# Designing a minibinder for a Pseudomonas GIY-YIG domain-containing protein

Target sequence: MSIQQSLRDYEIALCAAARRVVAEGQKWASDVPQDAGVYVLWKDASPVYVGETSSLRSRMRDLTRVENHTFARITCEQFSIALADKVGLLGVLSKTYTLSFILVPFGRKEVEEFLILRWRSSLFNKPTTRLMKGTQYSWVSAIVSSPEASLI

Starting binder: MSNEERRFELYKKFAKESFSDEASHKVFELLDKVSDKLPPEKADKFFDLLEKNAGKLSVDSVNKLFELADKLS

Backbone model:
């Protein structure tokens, strides 16, 4: 099994994973495991944010706190919500976004980087340092572009 | 709906299908091709065709659909 097939399999698994409404109630993330993984925020069908974390549950709690997660600040900016208006933020998050995740015990940063490159036009994510420098990293480009998808 | 939004809808649908790994990978690649290479009207018709036949796709049928996508682009 190649690295390329493994990264594609993670992409497929994230697309299939159950999507939950963000911040739907105080216990919306209580059953999320504390394990390492990758998560995706969706608006309707389209991904808008990809993240990796050593603890999925801890990171999900961070999503509703502007001091702890960039996406919360982005949401406040996009919807003109005062940073102190927690009720307003929770209302918008639960109305607008869903979330799915997969467990990734090893290589979660590589999975995140792969998805950011593949899904870049839909995502709010800031470019990686490599992307900001305009450098194509050969190992990532080879993984993404070597299947027949290069015809795209 | 844009080609990209439709592609992600079909990613979700096809990710849940019981394909072989090879067929699943090729279906995602075909969705990418349709999204990127076909104008919206042709892409919509192609996505409709793929969605209608979701349970019947094989590596061979996906390869034939790649050829059709090339002719339509």
């Amino acid at each position: 099994m190649s690295i390329q097939q493994s990264l594609r399999d993670y992409e497929i698994a994230l697309c299939a994973a159950a999507r939950r409404v963000v911040a739907e109630g105080q216990k919306w993330a209580s059953d999320v495991p504390q394990d390492a993984g990758v998560y995706v925020l969706w608006k309707d069908a389209s991904p808008v944010y990809v993240g990796e974390t050593s603890s999925l549950r801890s990171r999900m709690r961070d999503l509703t706190r502007v001091e702890n997660h960039t996406f919360a600040r982005i949401t406040c900016e996009q919807f003109s919500i005062a940073l102190a208006d927690k009720v307003g933020l929770l209302g918008v998050l639960s109305k607008t976004y869903t979330l799915s995740f997969i467990l990734v015990p090893f290589g979660r940063k590589e999975v995140e980087e792969f998805l950011i490159l593949r899904w870049r036009s839909s995502l709010f994510n800031k470019p990686t340092t490599r992307l900001m420098k305009g450098t194509q990293y050969s190992w990532v480009s080879a993984i993404v572009s070597s299947p027949e998808a290069s015809l795209i | 709906m844009s080609n990209e939004e439709r592609r992600f809808e079909l990613y979700k649908k096809f990710a849940k299908e019981s394909f072989s790994d090879e067929a699943s990978h090729k279906v995602f690649e075909l969705l990418d091709k349709v999204s990127d290479k076909l104008p919206p009207e042709k892409a919509d018709k192609f996505f409709d065709l793929l969605e209608k036949n979701a349970g019947k796709l094989s590596v061979d049928s996906v390869n034939k659909l790649f050829e059709l996508a090339d002719k339509l682009s």

All structures here, and all verdicts on whether binding rises, falls or holds steady, come from computation rather than measurement.

## Helix 1 and the start of helix 2

What does Phe8→Asn/Ser24→Pro do to the starting binder?

Result: Predicted affinity decreases sharply, and no reliable pose emerges. The binder's Phe8 lies against target Ser46, Pro47 and Trp119, a surface that small, polar asparagine would cover poorly. Its Ser24 only grazes target Ile12, but proline could disturb helix 2, so either replacement may be responsible.

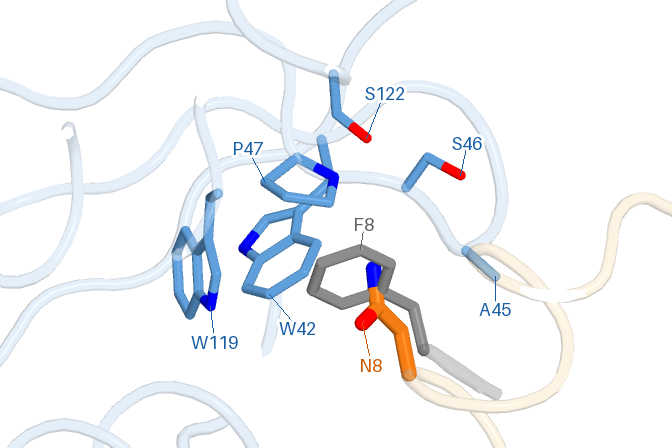
Phe8→Asn laid onto the parent pose near target Ser46, Pro47 and Trp119, with the old side chain gray, the new one orange and target residues blue. Throughout, dashed lines are the polar contacts of just the one model drawn; the text counts only contacts that most of the models share.

How does Phe8→Ile/His25→Arg fare?

Result: The pair is expected to hurt badly, leaving the binder's placement uncertain. Isoleucine keeps position 8 hydrophobic but lacks a flat ring. The binder's His25 touches target Gln5 and Arg8 and hydrogen-bonds to Asp9; an arginine there might be repelled by target Arg8.

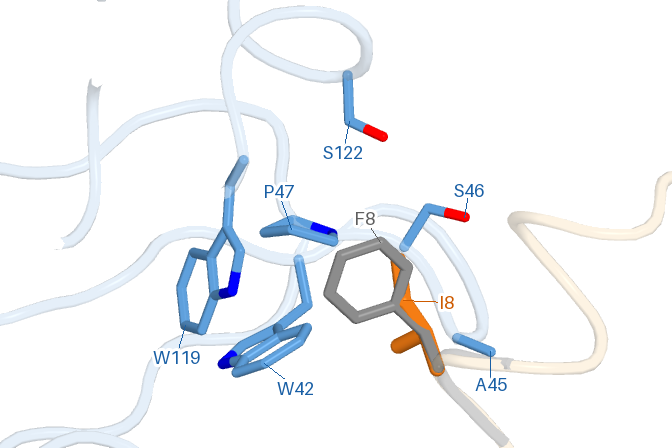
Phe8→Ile laid onto the parent pose near target Pro47 and Trp119.

What follows from Lys12→Arg/Ala15→Lys?

Result: Predicted affinity decreases greatly, with no dependable pose. The binder's Ala15 nestles against target Ile12, Cys15 and Ala16, where a long, charged side chain may not fit. Arginine at binder position 12 retains the positive charge that lysine holds beside target Arg19.

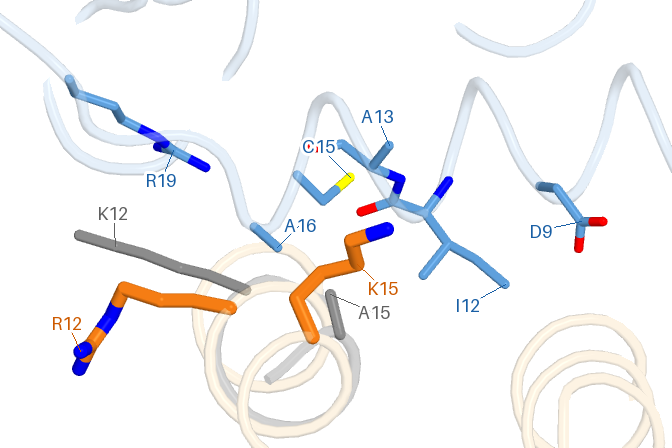
Lys12→Arg/Ala15→Lys laid onto the parent pose near target Ile12, Cys15, Ala16 and Arg19.

What about Glu4→Asn/Lys12→Arg?

Result: Predicted affinity increases, and this design becomes the parent sequence. The hydrogen bond from binder position 4 moves from target Ser121 to Ser122. Arg12, like the lysine before it, rests against target Arg19 despite their shared charge, and the binder's Glu29 gains a salt bridge to target Arg8. Neither replacement can take sole credit, but the tolerance of Arg12 points to Lys15 as the previous design's problem.

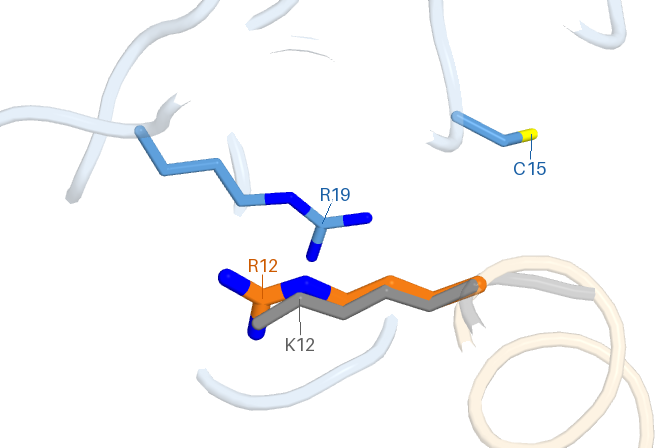
Lys12→Arg beside target Cys15 and Arg19.

## The aromatic residues and their neighbors

How does the new parent sequence respond to Asn4→Asp/Tyr11→Glu?

Result: A large decrease in affinity is predicted. The binder's Tyr11 touches target Cys15 and hydrogen-bonds to Arg118. Glutamate loses both contacts and puts a negative charge near the target's own Glu11, a plausible source of repulsion. The binder's Asp4 still makes a hydrogen bond, now to target Ser121.

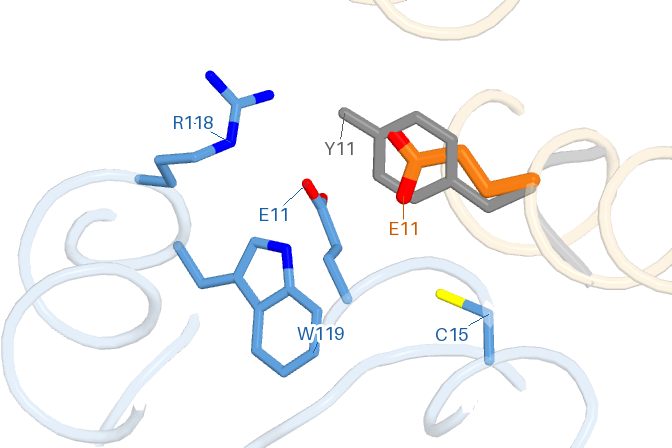
Tyr11→Glu near target Glu11, Cys15 and Arg118.

What is the effect of Phe8→His/Phe28→Tyr?

Result: This is expected to hurt severely, and the model cannot place the binder with confidence. Both rings become more polar. That may suit neither Phe8's site on target Pro47 and Trp119 nor Phe28's on target Glu11, Ile12 and Cys15.

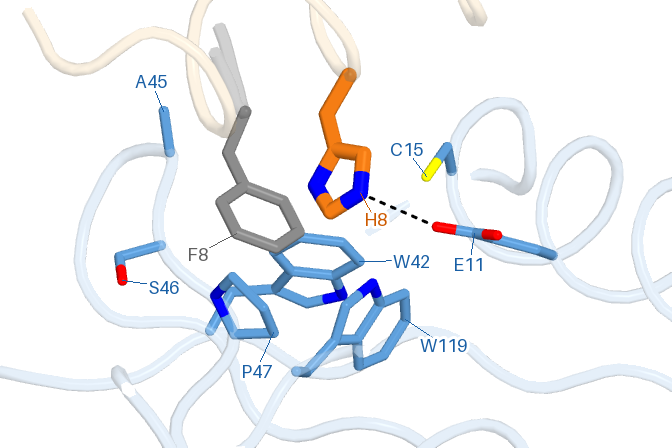
Phe8→His near target Pro47 and Trp119.

Where does Tyr11→His/Arg12→Trp lead?

Result: Predicted affinity decreases steeply, without a convincing pose. Histidine is shorter than tyrosine and may not reach target Arg118. Tryptophan removes the like charge beside target Arg19 but puts a rigid, bulky ring in place of a flexible chain.

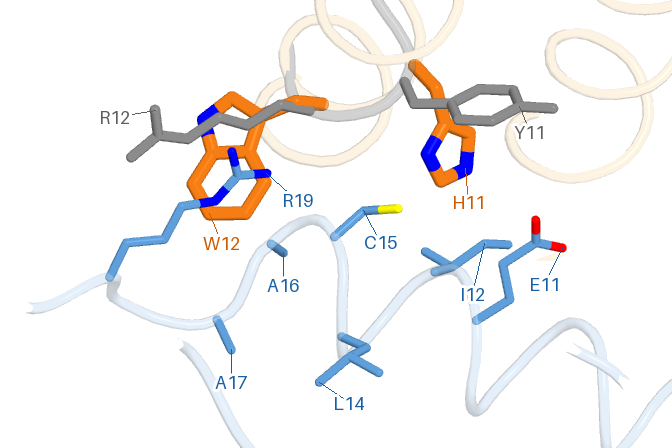
Tyr11→His/Arg12→Trp laid onto the parent pose near target Glu11, Cys15 and Arg19.

What happens with Asn4→Phe/Tyr11→Phe?

Result: The design is expected to bind far more weakly, and its pose is unresolved. Phenylalanine side chains can make neither Asn4's hydrogen bond to target Ser122 nor Tyr11's to target Arg118, which suggests that polar groups matter at one or both positions.

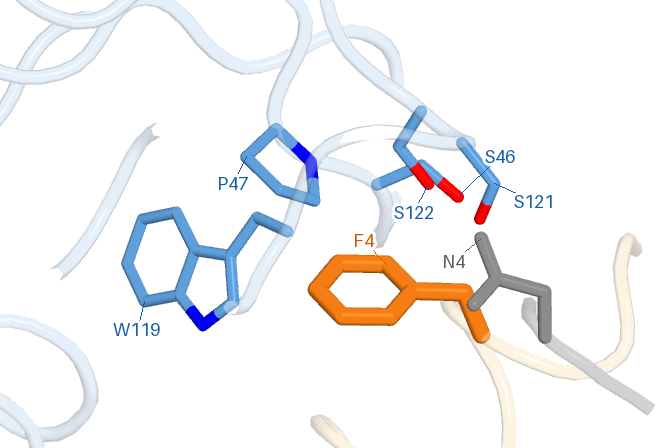
Asn4→Phe laid onto the parent pose near target Ser46, Ser121 and Ser122.

## Charged residues along the two helices

Does Arg7→Leu/Arg12→Leu help or hurt?

Result: It is expected to hurt greatly, and no trustworthy pose is found. These binder arginines sit near target Arg118 and Arg19, respectively, so removing them should ease repulsion. Charge alone does not explain the outcome; lost packing against Arg19 may contribute.

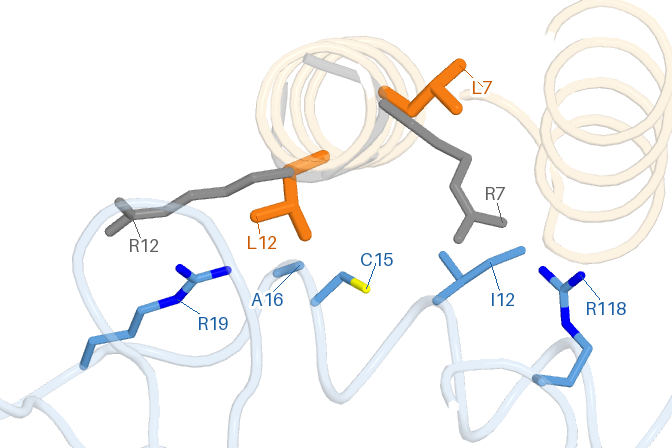
Arg7→Leu/Arg12→Leu laid onto the parent pose near target Arg19 and Arg118.

What comes of Glu9→Asp/Glu29→Val?

Result: Predicted affinity decreases, and the binder shifts on the target. Its shorter Asp9 only brushes target Ala45, which Glu9 lies firmly against. Val29 touches target Pro147 but gives up the salt bridge to target Arg8, probably a poor exchange.

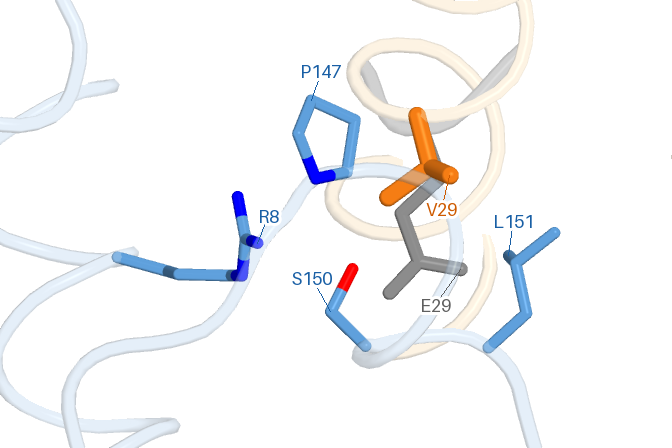
Glu29→Val near target Arg8 and Pro147.

How does Glu5→Ile/Glu9→Pro compare with the parent sequence?

Result: Predicted affinity decreases heavily, and the binding position is unclear. The binder's Glu5 only skims target Ala45 and Ser46. Proline at position 9 could both distort helix 1 and spoil its contact with target Ala45, though the two replacements are not separated here.

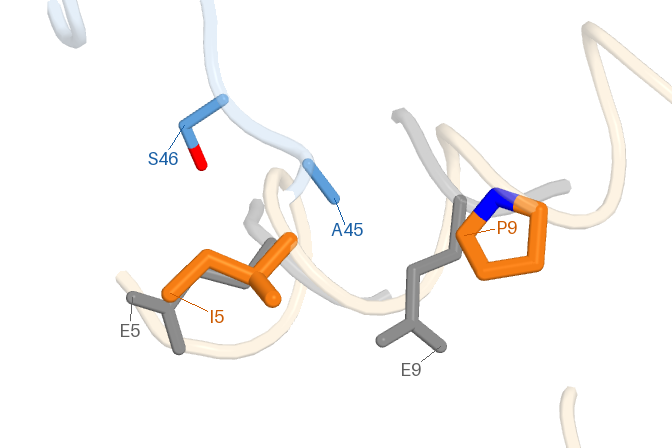
Glu5→Ile/Glu9→Pro laid onto the parent pose near target Ala45 and Ser46.

What does Tyr11→Lys/Glu29→Asp bring?

Result: The pair is expected to help, and it is carried forward as the parent sequence. The binder's Lys11 keeps the contact with target Cys15 and forms a salt bridge to target Glu11, although it trades a hydrogen bond to Arg118 for a like-charge encounter. Asp29 bridges to both target Arg8 and Arg118, where glutamate engages only Arg8. The binder's Asn4 also gains a hydrogen bond to target Ser46. Better charge pairing is a likely explanation, with neither replacement isolated.

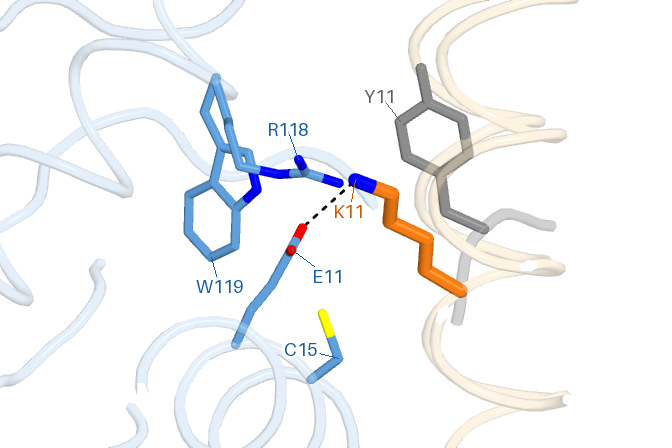
Tyr11→Lys near target Glu11, Cys15 and Arg118.

What happens when this parent sequence takes Glu5→Gln/Lys11→Ile?

Result: A major decrease in affinity is predicted, with no settled pose. Glutamine removes a like charge near target Asp44. Isoleucine, however, cannot form Lys11's salt bridge to target Glu11, and that loss may outweigh any relief.

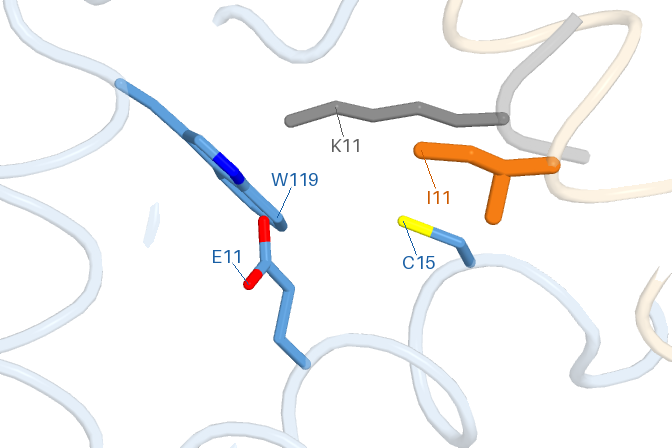
Lys11→Ile near target Glu11 and Cys15.

How does Arg12→Val/Asp29→Asn turn out?

Result: It is expected to hurt badly, and the modelled complex is unreliable. Valine offers less reach toward target Arg19 and favors helices less. Asparagine keeps aspartate's shape but lacks the charge needed for salt bridges to target Arg8 and Arg118.

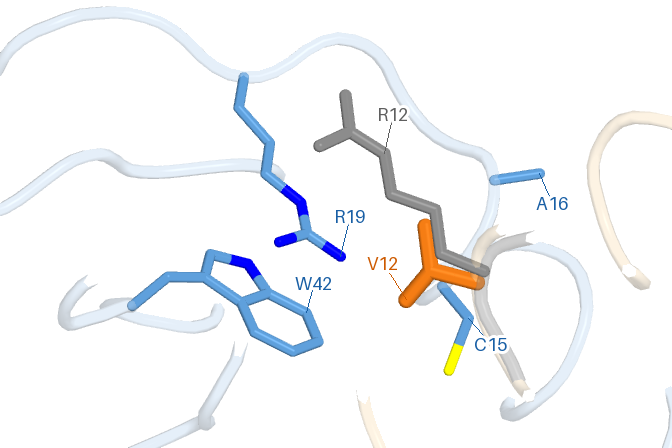
Arg12→Val laid onto the parent pose near target Cys15 and Arg19.

## The surfaces facing target Arg118 and Arg19

What is predicted for Glu22→Arg/Asp32→Leu?

Result: Affinity is predicted to decrease sharply, and no clear pose results. The binder's Glu22 has no lasting target contact, whereas Asp32 forms a salt bridge to target Arg118. Losing that bridge is the more direct explanation, even though leucine also removes a like charge near target Glu11.

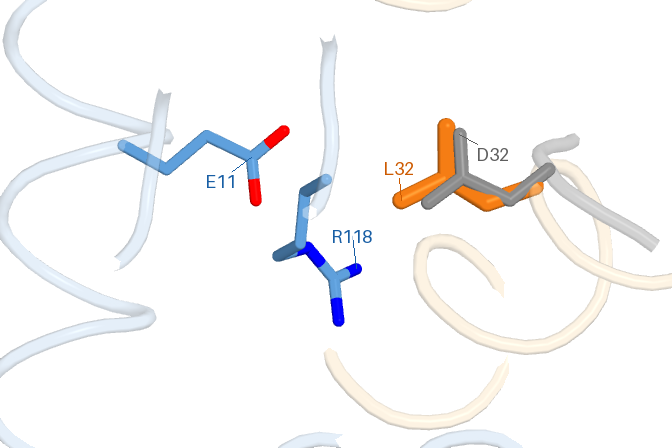
Asp32→Leu laid onto the parent pose near target Glu11 and Arg118.

What about Arg12→Phe/Phe28→His?

Result: Predicted affinity decreases greatly, leaving the pose in doubt. Phenylalanine could in principle stack on target Arg19, but no such benefit is evident. Histidine at binder position 28 is smaller and more polar, and may cover target Ile12 and Cys15 less well.

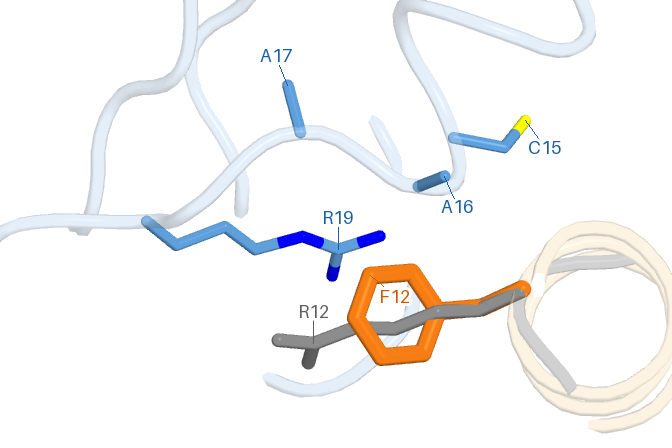
Arg12→Phe laid onto the parent pose near target Cys15 and Arg19.

How does Glu5→Lys/Arg12→Lys perform?

Result: The combination is expected to hurt severely. The binder moves, and neither lysine keeps a stable target contact, so reversing the charge near target Asp44 yields no salt bridge. Lys12 does contact target Arg19 in the starting binder, which casts suspicion on Lys5 or the combination, but the contacts do not explain the shift.

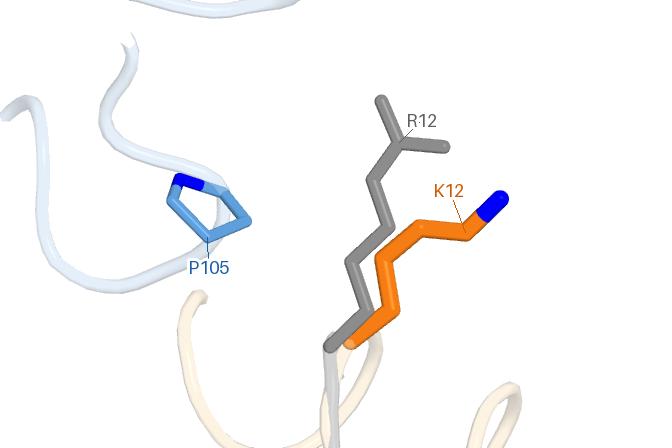
Arg12→Lys near target Pro105, with the old binder laid onto the new pose.

What does Arg7→Phe/Asp32→Asn do?

Result: A large decrease in predicted affinity follows. The binder's Arg7 lightly touches target Arg118 and Ser121, and Phe7 finds no consistent partner. Asn32 still lies against target Arg118 but loses the salt bridge, again suggesting that charge matters here.

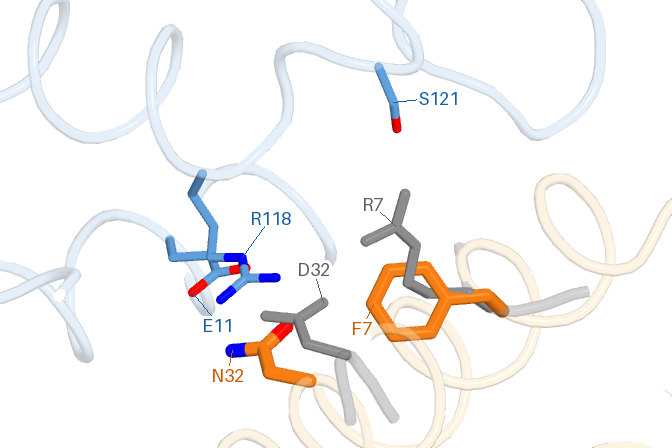
Arg7→Phe/Asp32→Asn near target Glu11, Arg118 and Ser121.

And Phe8→Leu/Lys26→Ile?

Result: This is expected to hurt greatly, with no credible pose. The binder's Lys26 makes no regular target contact, so suspicion falls on the loss of Phe8's ring against target Pro47 and Trp119. An indirect effect of Ile26 remains possible.

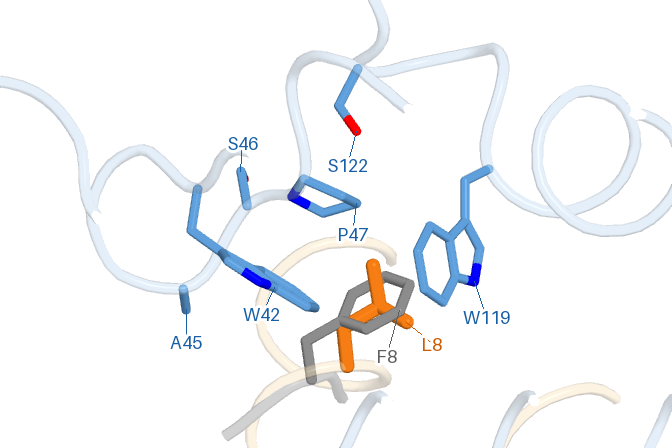
Phe8→Leu near target Pro47 and Trp119.

## What this target wants from a binder

The best design carries Glu4→Asn/Tyr11→Lys/Lys12→Arg/Glu29→Asp. Its predicted affinity is far higher than the starting binder's, and its interface is modelled with confidence.

Final binder: MSNNERRFELKRKFAKESFSDEASHKVFDLLDKVSDKLPPEKADKFFDLLEKNAGKLSVDSVNKLFELADKLS

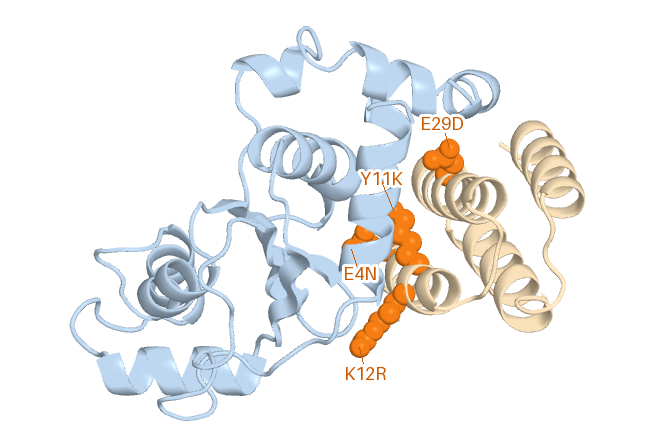
The final complex, with the target pale blue, the binder pale orange and side chains that differ from the start as orange spheres.

Because replacements come in pairs, preferences at single positions are inferences. The predictions favor a nonpolar center: binder Phe8 on target Pro47 and Trp119, Phe28 on target Ile12 and Cys15, and a small Ala15 against target Ile12, Cys15 and Ala16.

Around that center, they favor matched polar groups. Binder Lys11 pairs with target Glu11, Asp29 with target Arg8 and Arg118, and Asp32 with target Arg118. Asn4 hydrogen-bonds to target Ser46 and Ser122, and His25 to target Asp9. Arg12 is accommodated beside target Arg19 despite the like charge.

The predictions argue against replacing either phenylalanine, crowding position 15, putting an acid at position 11, neutralizing positions 29 or 32, and introducing proline into the helices. They also give no support to swapping charged residues for hydrophobic ones simply to remove a like-charge contact.